# Side-chain requirements of a nanobody against a molybdopterin converting factor subunit

A binder for this site has to reach a few nonpolar side chains set among acidic ones. The surface is largely helical, with leucine, valine and proline lying close to aspartate and glutamate, and an adjoining loop offers further polar groups. The problem is to cover the nonpolar part without leaving nearby charges buried and unpaired.

The target is the small subunit of molybdopterin converting factor from an unclassified member of the Halobacteriales, and the binder is a nanobody. All structures and effects on binding described here come from calculation, not from measurement.

Target sequence: MRWKLFATLAETAGTSKLDVAADSAEPTLREAVDALLVAEPELETQLLDSEGELRSHIHLLCDGEDPFRAADGWETDVAAVDEIALFPPVTGG

Starting nanobody: DVQLQASGGGSVQAGGSLRLSCVASQNISRFRILGWYRQVPGSQRERVALIAGSAISYAGSVEGRFTISRDNAKNSIYLQMNNLKPEDSAVYYCRASRYEPYWGQGTQVTVSS

Modelled complex:
Amino acid sequence: MRWKLFATLAETAGTSKLDVAADSAEPTLREAVDALLVAEPELETQLLDSEGELRSHIHLLCDGEDPFRAADGWETDVAAVDEIALFPPVTGG
Amino acid sequence: DVQLQASGGGSVQAGGSLRLSCVASQNISRFRILGWYRQVPGSQRERVALIAGSAISYAGSVEGRFTISRDNAKNSIYLQMNNLKPEDSAVYYCRASRYEPYWGQGTQVTVSS
Repeated sequence: MRWKLFATLAETAGTSKLDVAADSAEPTLREAVDALLVAEPELETQLLDSEGELRSHIHLLCDGEDPFRAADGWETDVAAVDEIALFPPVTGG
Repeated sequence: DVQLQASGGGSVQAGGSLRLSCVASQNISRFRILGWYRQVPGSQRERVALIAGSAISYAGSVEGRFTISRDNAKNSIYLQMNNLKPEDSAVYYCRASRYEPYWGQGTQVTVSS
């Protein structure tokens, strides 16, 4: 899975683009994010809240579409997704 | 409040094996990321092995020699360390997080040539 990280997320990971291998032929979004997090564990508190859900101001787009609005959220099949983009919260500073 | 108790460290000759264990005071299925870090004096802690769901990562220096595993029924995570090298000598810390990380107290591994 190719990841595109923006702003502070890219700073944390040390790169704006990251390729993370998946262990499954039909990974869910949850599985893809878990693979990202074991590769870059410092992202956990920036992406997830204390309940393990995506933080409300983080935007996650699978090939430009929001899977939490337009698909099955964490259970979304991402096998055919070319790129997942992560946008941090926009802050006024 | 989460407590992590690490054990299984000790002294071993190069080429030897050790198995580290970490027992959590709470159900480990509640955590997103579980794993092991290590630290030598004067250096930062470094990642050794992490699990999240079915995903696993290893530091390149230990890949093929170390195996991380978990047992949810025993609230435990393990690190099987084979073909140990003097460079593996460190304090090994288990780590668990759902959001902020919790750390064990560490267990010393010493590998002599």

Residues are numbered sequentially along each chain, not by an antibody scheme. Every replacement is in the binder, and each variant is compared with the current lead, initially the starting nanobody.

In the starting model, CDR1 forms a salt bridge from Arg32 to target Asp34 and rests Ile33 against target Leu37, Pro41 and Glu44. CDR2 lies along the helical stretch around target Val38. CDR3 hydrogen-bonds through Ser97 to target Glu44 and extends to the target loop around Asp49.

## CDR2 and its neighbours on the helical face

Leu50Pro is predicted to be severely damaging. Binder Leu50 packs against target Val38 and Pro41, and with proline in its place the complex cannot be modelled with confidence. Proline has a shorter reach and no backbone NH, so it may both uncover this nonpolar patch and distort the strand leading into CDR2.

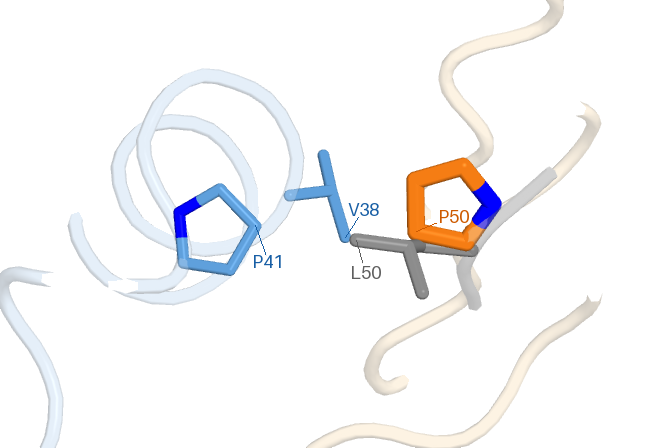
Leu50Pro beside target Val38 and Pro41, with the old side chain in gray, the new one in orange and target residues in blue. Throughout, dashed lines are the polar contacts of just the one model drawn; the description keeps to bonds found in a majority of the models.

With Ala52Val and Arg98Lys together, the modelled interface deteriorates sharply. In the lead, Ala52 sits against target Asp34, and Arg98 hydrogen-bonds to the backbone of target Ser50. The variant has no reliable placement. Valine could crowd the helix, or lysine could be a poor substitute for the guanidinium group, but the two effects cannot be separated.

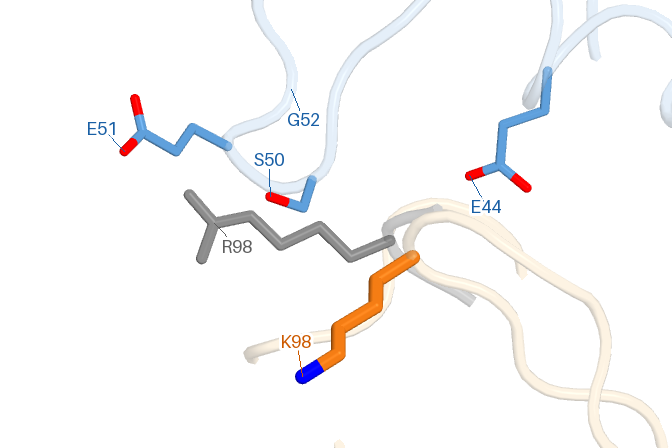
Arg98Lys with target Glu44, Ser50, Glu51 and Gly52.

Ile51Leu is predicted to be tolerated, with no real change in rank. Both isomers only graze target Val38, so a modest change of shape here probably has little bearing on the interface. The lead keeps isoleucine.

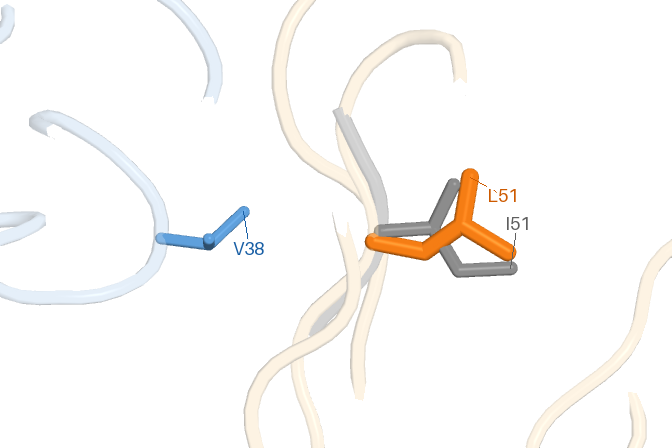
Ile51Leu next to target Val38.

The pair Ile33Thr and Ser57Val ranks far worse, and its binding mode is uncertain. Threonine offers less nonpolar surface to target Leu37, Pro41 and Glu44 than isoleucine does. Valine lacks the hydroxyl of Ser57, which in the lead hydrogen-bonds to the backbone of target Val38. Either change could contribute.

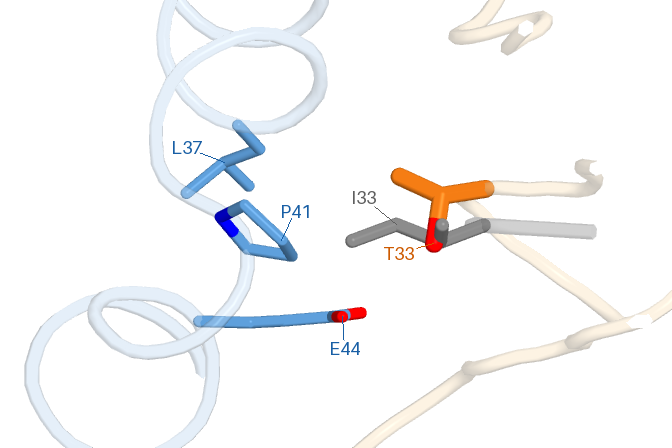
Ile33Thr facing target Leu37, Pro41 and Glu44.

Ser57Phe leaves the ranking essentially unchanged. Phenylalanine still packs on target Val38 but gives up the backbone hydrogen bond. Meanwhile, binder framework residue Arg47 gains a hydrogen bond to the backbone of target Ala39 and a contact with target Pro41. These gains may offset the loss, and the serine hydroxyl appears dispensable in this setting. The replacement is not carried forward.

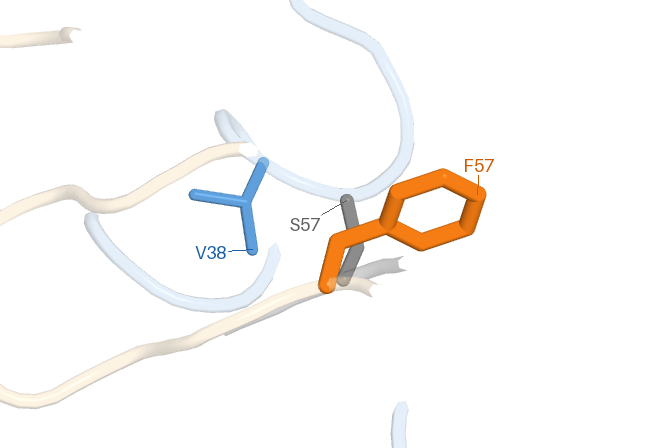
Ser57Phe against target Val38.

Leu50Asn is expected to reduce affinity. Asparagine retains contact with target Val38 but loses target Pro41, and the hydrogen bond from binder Ser57 also disappears. Its amide is similar in size to the leucine side chain but is a poor partner for hydrocarbon. Together with the proline result, this suggests that position 50 needs a nonpolar group long enough to span both target residues.

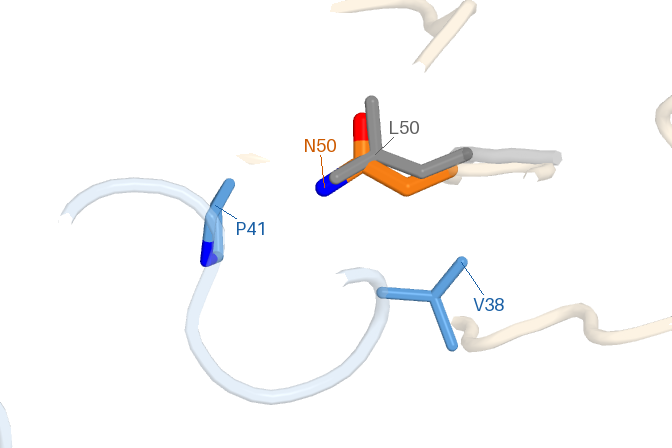
Leu50Asn with target Val38 and Pro41.

Combining Ile51Phe with Arg98Lys is predicted to be highly damaging, and no dependable complex emerges. Ile51 hardly meets the target, so a bulky ring might act by disturbing the nanobody itself, while lysine may not reproduce the bond from Arg98 to target Ser50. Arg98Lys has now appeared in two much poorer variants, but neither tests it alone.

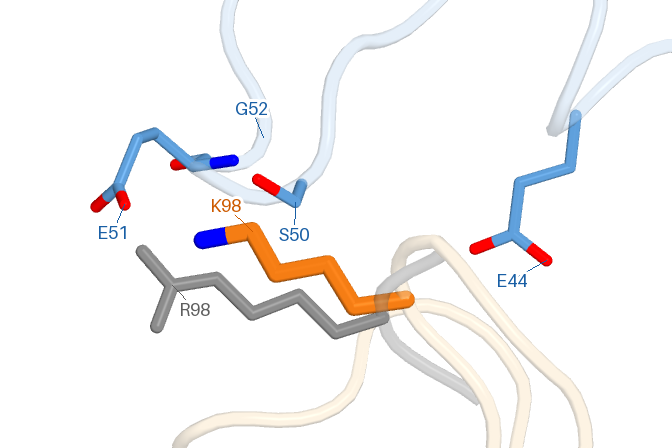
Arg98Lys near target Glu44, Ser50, Glu51 and Gly52, with the variant superimposed on the lead's pose.

## CDR3 at the target loop

Tyr99Asn ranks better and becomes the current lead. Tyrosine packs against target Thr45, Leu48, Asp49 and Ser50 and hydrogen-bonds to target Arg55, whereas asparagine keeps only the contacts with Asp49 and Ser50. The loss of contacts does not itself explain an improvement. One possibility is that the aromatic ring fits awkwardly against this polar loop and that a smaller residue lets CDR3 settle more easily.

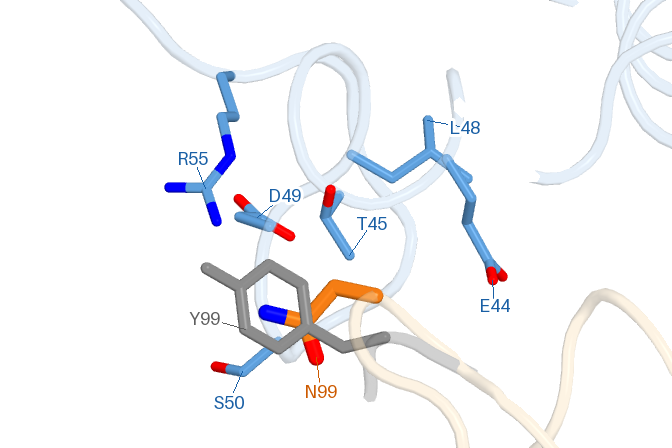
Tyr99Asn among target Glu44, Thr45, Leu48, Asp49, Ser50 and Arg55.

When Arg30Ser and Asn99Ser are introduced together, the modelled interface improves, and both pass into the current lead. Binder position 30 has no persistent target contact with either side chain. Ser99 stays against target Asp49 and forms hydrogen bonds to target Arg55, to the backbone of target Leu48 and, through its own backbone, to target Glu44. Binder Glu100 gains a hydrogen bond to target Thr45, while Arg98 loses its bond to target Ser50.

The new polar network makes Ser99 a plausible source of the gain, although an indirect effect of Arg30Ser cannot be excluded.

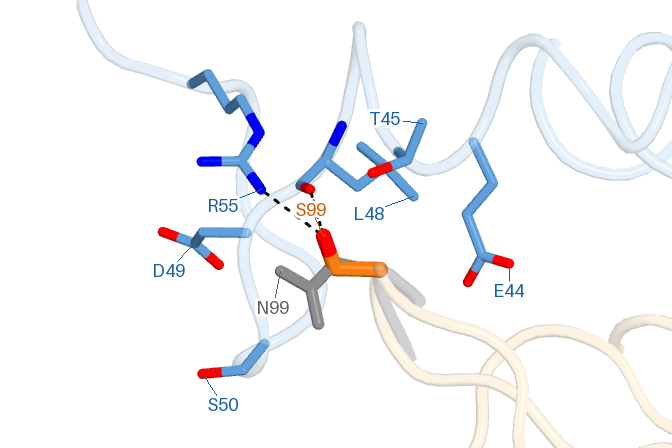
Asn99Ser with target Glu44, Thr45, Leu48, Asp49, Ser50 and Arg55.

Ser99Thr is predicted to be tolerated, ranking about level with the lead. Threonine packs on target Asp49 and Ser50 but makes none of the hydrogen bonds seen with serine. That network therefore seems not to be essential. Small size and polarity, shared by asparagine, serine and threonine, account better for the results at this position. Serine is retained.

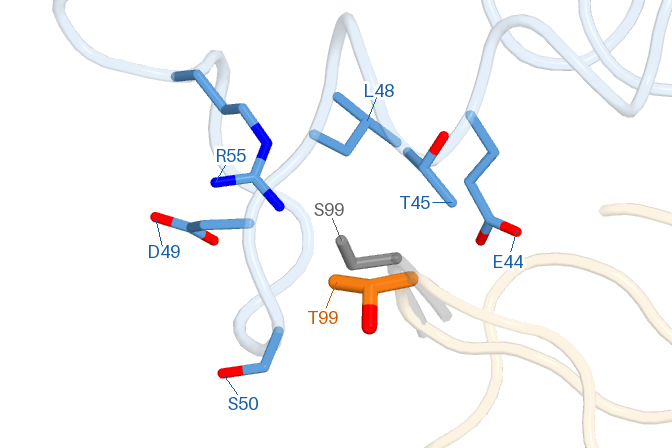
Ser99Thr alongside target Glu44, Thr45, Leu48, Asp49, Ser50 and Arg55.

## CDR1 and CDR2 around target Asp34 and Leu37

Ala52Tyr ranks far below the current lead. The methyl group of Ala52 lies directly against target Asp34, and the tyrosine variant cannot be placed reliably. The likely cause is steric: where alanine already reaches the helix, an aromatic ring would push the two surfaces apart.

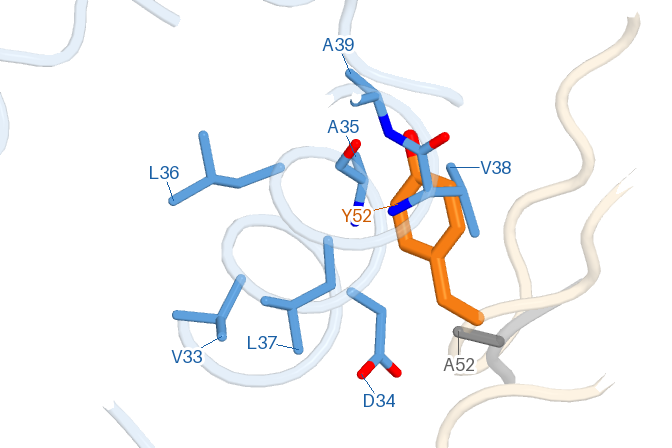
Ala52Tyr beside target residues Val33 to Ala39, with the variant overlaid on the lead's pose.

Ile33Tyr is expected to reduce affinity greatly. Isoleucine fits against target Leu37, Pro41 and Glu44, while tyrosine leaves the docking geometry unresolved. This single replacement suggests that the site calls for a compact aliphatic shape and that a longer, flat ring with a polar tip cannot substitute.

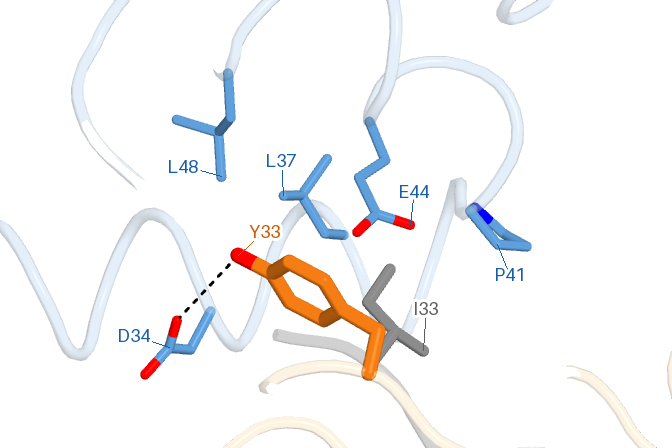
Ile33Tyr with target Asp34, Leu37, Pro41, Glu44 and Leu48.

Arg32Pro with Leu50Phe causes a steep fall in rank and yields no trustworthy pose. In the lead, Arg32 forms the salt bridge with target Asp34 and packs on target Leu48 and Arg30, despite the like charge of the latter. Proline cannot make that ion pair and also constrains the CDR1 backbone. Phenylalanine keeps position 50 nonpolar but may be too large for the space over target Val38 and Pro41. The share due to each replacement is unknown.

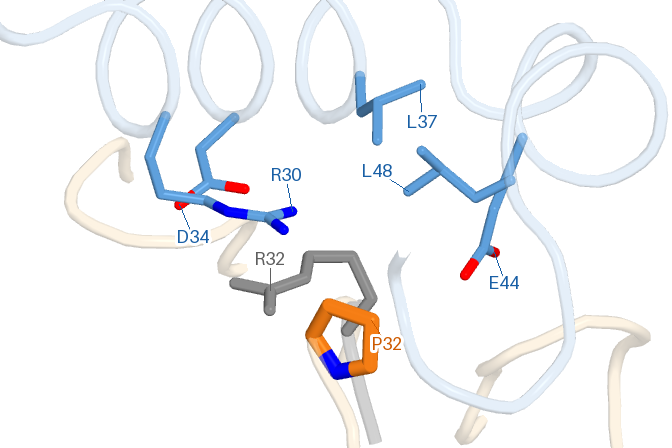
Arg32Pro near target Arg30, Asp34, Leu37, Glu44 and Leu48, with the variant placed in the lead's pose.

For Ala52Asn combined with Ser57Thr, the predicted damage is again large, and the orientation of the binder is poorly defined. Asparagine adds bulk where alanine meets target Asp34. Threonine keeps a hydroxyl for the backbone of target Val38 but adds a branch. The tyrosine result makes position 52 the more likely cause, though position 57 may dislike branched side chains even while accepting phenylalanine.

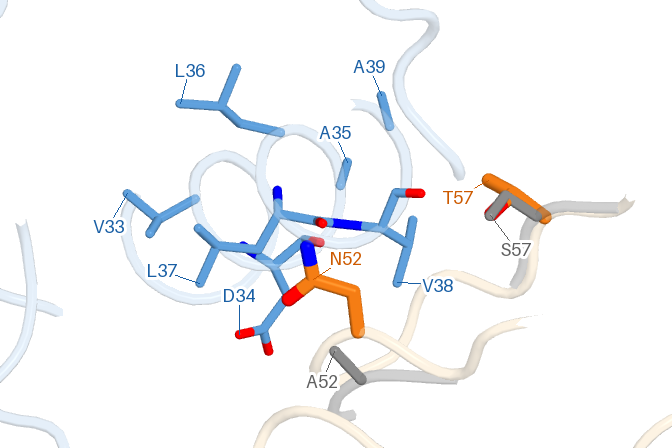
Ala52Asn and Ser57Thr along target residues Val33 to Ala39, with the variant superimposed on the lead's pose.

With Ile33Lys, the modelled interface deteriorates severely and no credible arrangement is found. Lysine could in principle pair with target Glu44, but it would also bring a charge to the nonpolar surface of target Leu37 and Pro41 that isoleucine covers. Variants carrying threonine, tyrosine or lysine here all rank far worse, consistent with a need for closely fitting hydrocarbon.

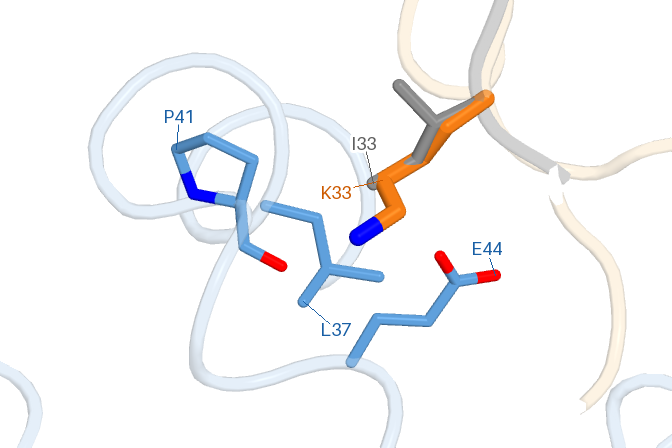
Ile33Lys facing target Leu37, Pro41 and Glu44, with the variant overlaid on the lead's pose.

## Positions near target Thr45 and Asp34

Glu100Arg is predicted to be advantageous and is adopted into the current lead. Glutamate hydrogen-bonds to target Thr45, whereas arginine only brushes that residue, so direct contacts do not account for the gain. Longer-range electrostatics is a reasonable inference, since the replacement exchanges a negative charge for a positive one near a surface bearing target Glu42, Glu44 and Asp49.

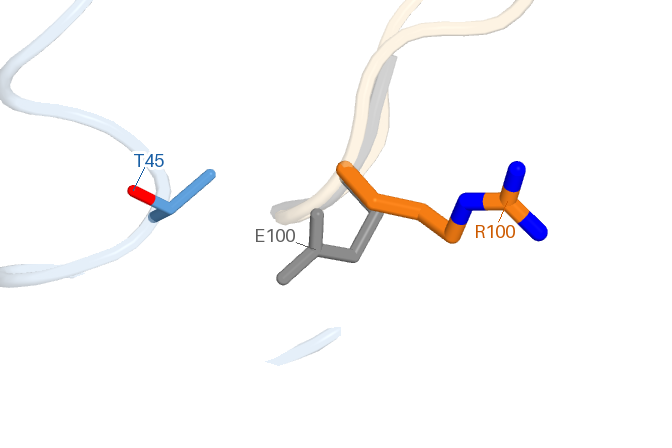
Glu100Arg next to target Thr45.

Ala52Arg ranks far worse. Although alanine touches target Asp34 and arginine would complement that charge, the variant gives no convincing complex. Every variant with a larger residue at position 52 behaves this way, whether the side chain is nonpolar, polar or charged. Lack of space is the simplest explanation.

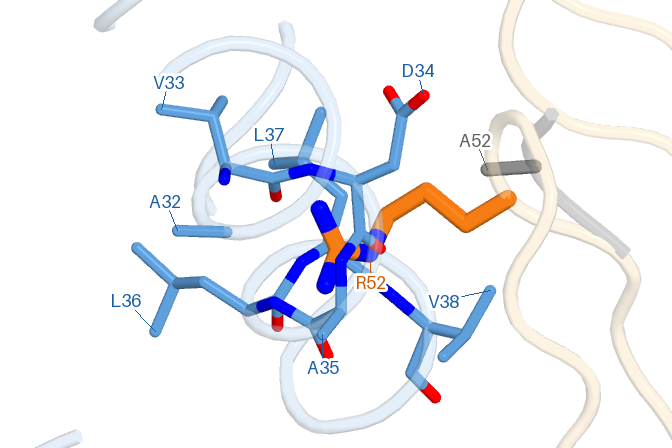
Ala52Arg beside target residues Ala32 to Val38, with the variant placed in the lead's pose.

## The interface as a whole

The best design carries Arg30Ser, Tyr99Ser and Glu100Arg. It ranks far better than the starting nanobody, and its interface is predicted with confidence. The original CDR1 and CDR2 contacts remain, Arg32 additionally packs on target Leu37, Glu44 and Leu48, and framework Arg47 hydrogen-bonds to the backbone of target Ala39.

Final sequence: DVQLQASGGGSVQAGGSLRLSCVASQNISSFRILGWYRQVPGSQRERVALIAGSAISYAGSVEGRFTISRDNAKNSIYLQMNNLKPEDSAVYYCRASRSRPYWGQGTQVTVSS

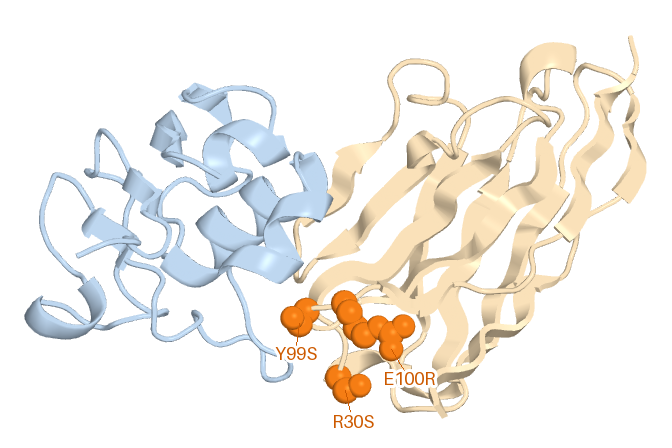
The whole final complex, with the target in pale blue, the binder in pale orange and side chains that differ from the start as orange spheres.

The predictions favor a binder that covers target Leu37, Val38 and Pro41 with medium-sized aliphatic side chains, supplied here by Ile33 and Leu50. They favor alanine at position 52, where the binder closely approaches target Asp34. Binder Arg32, Ala55 and Ser97 also carry the modelled interface, through a salt bridge to target Asp34, close packing on the helix and a hydrogen bond to target Glu44, respectively, although none is varied alone.

In CDR3, the predictions prefer a small polar residue such as serine or threonine at position 99, and arginine over glutamate at position 100. There is some latitude at position 51, which accepts leucine, and at position 57, which accepts phenylalanine. The changes they disfavor are added bulk at position 52, an aromatic or charged residue at position 33, and proline or a polar amide at position 50. Across this site, fit appears to matter more than the number of contacts, and a complementary charge is unlikely to help where it crowds the helix or displaces nonpolar packing.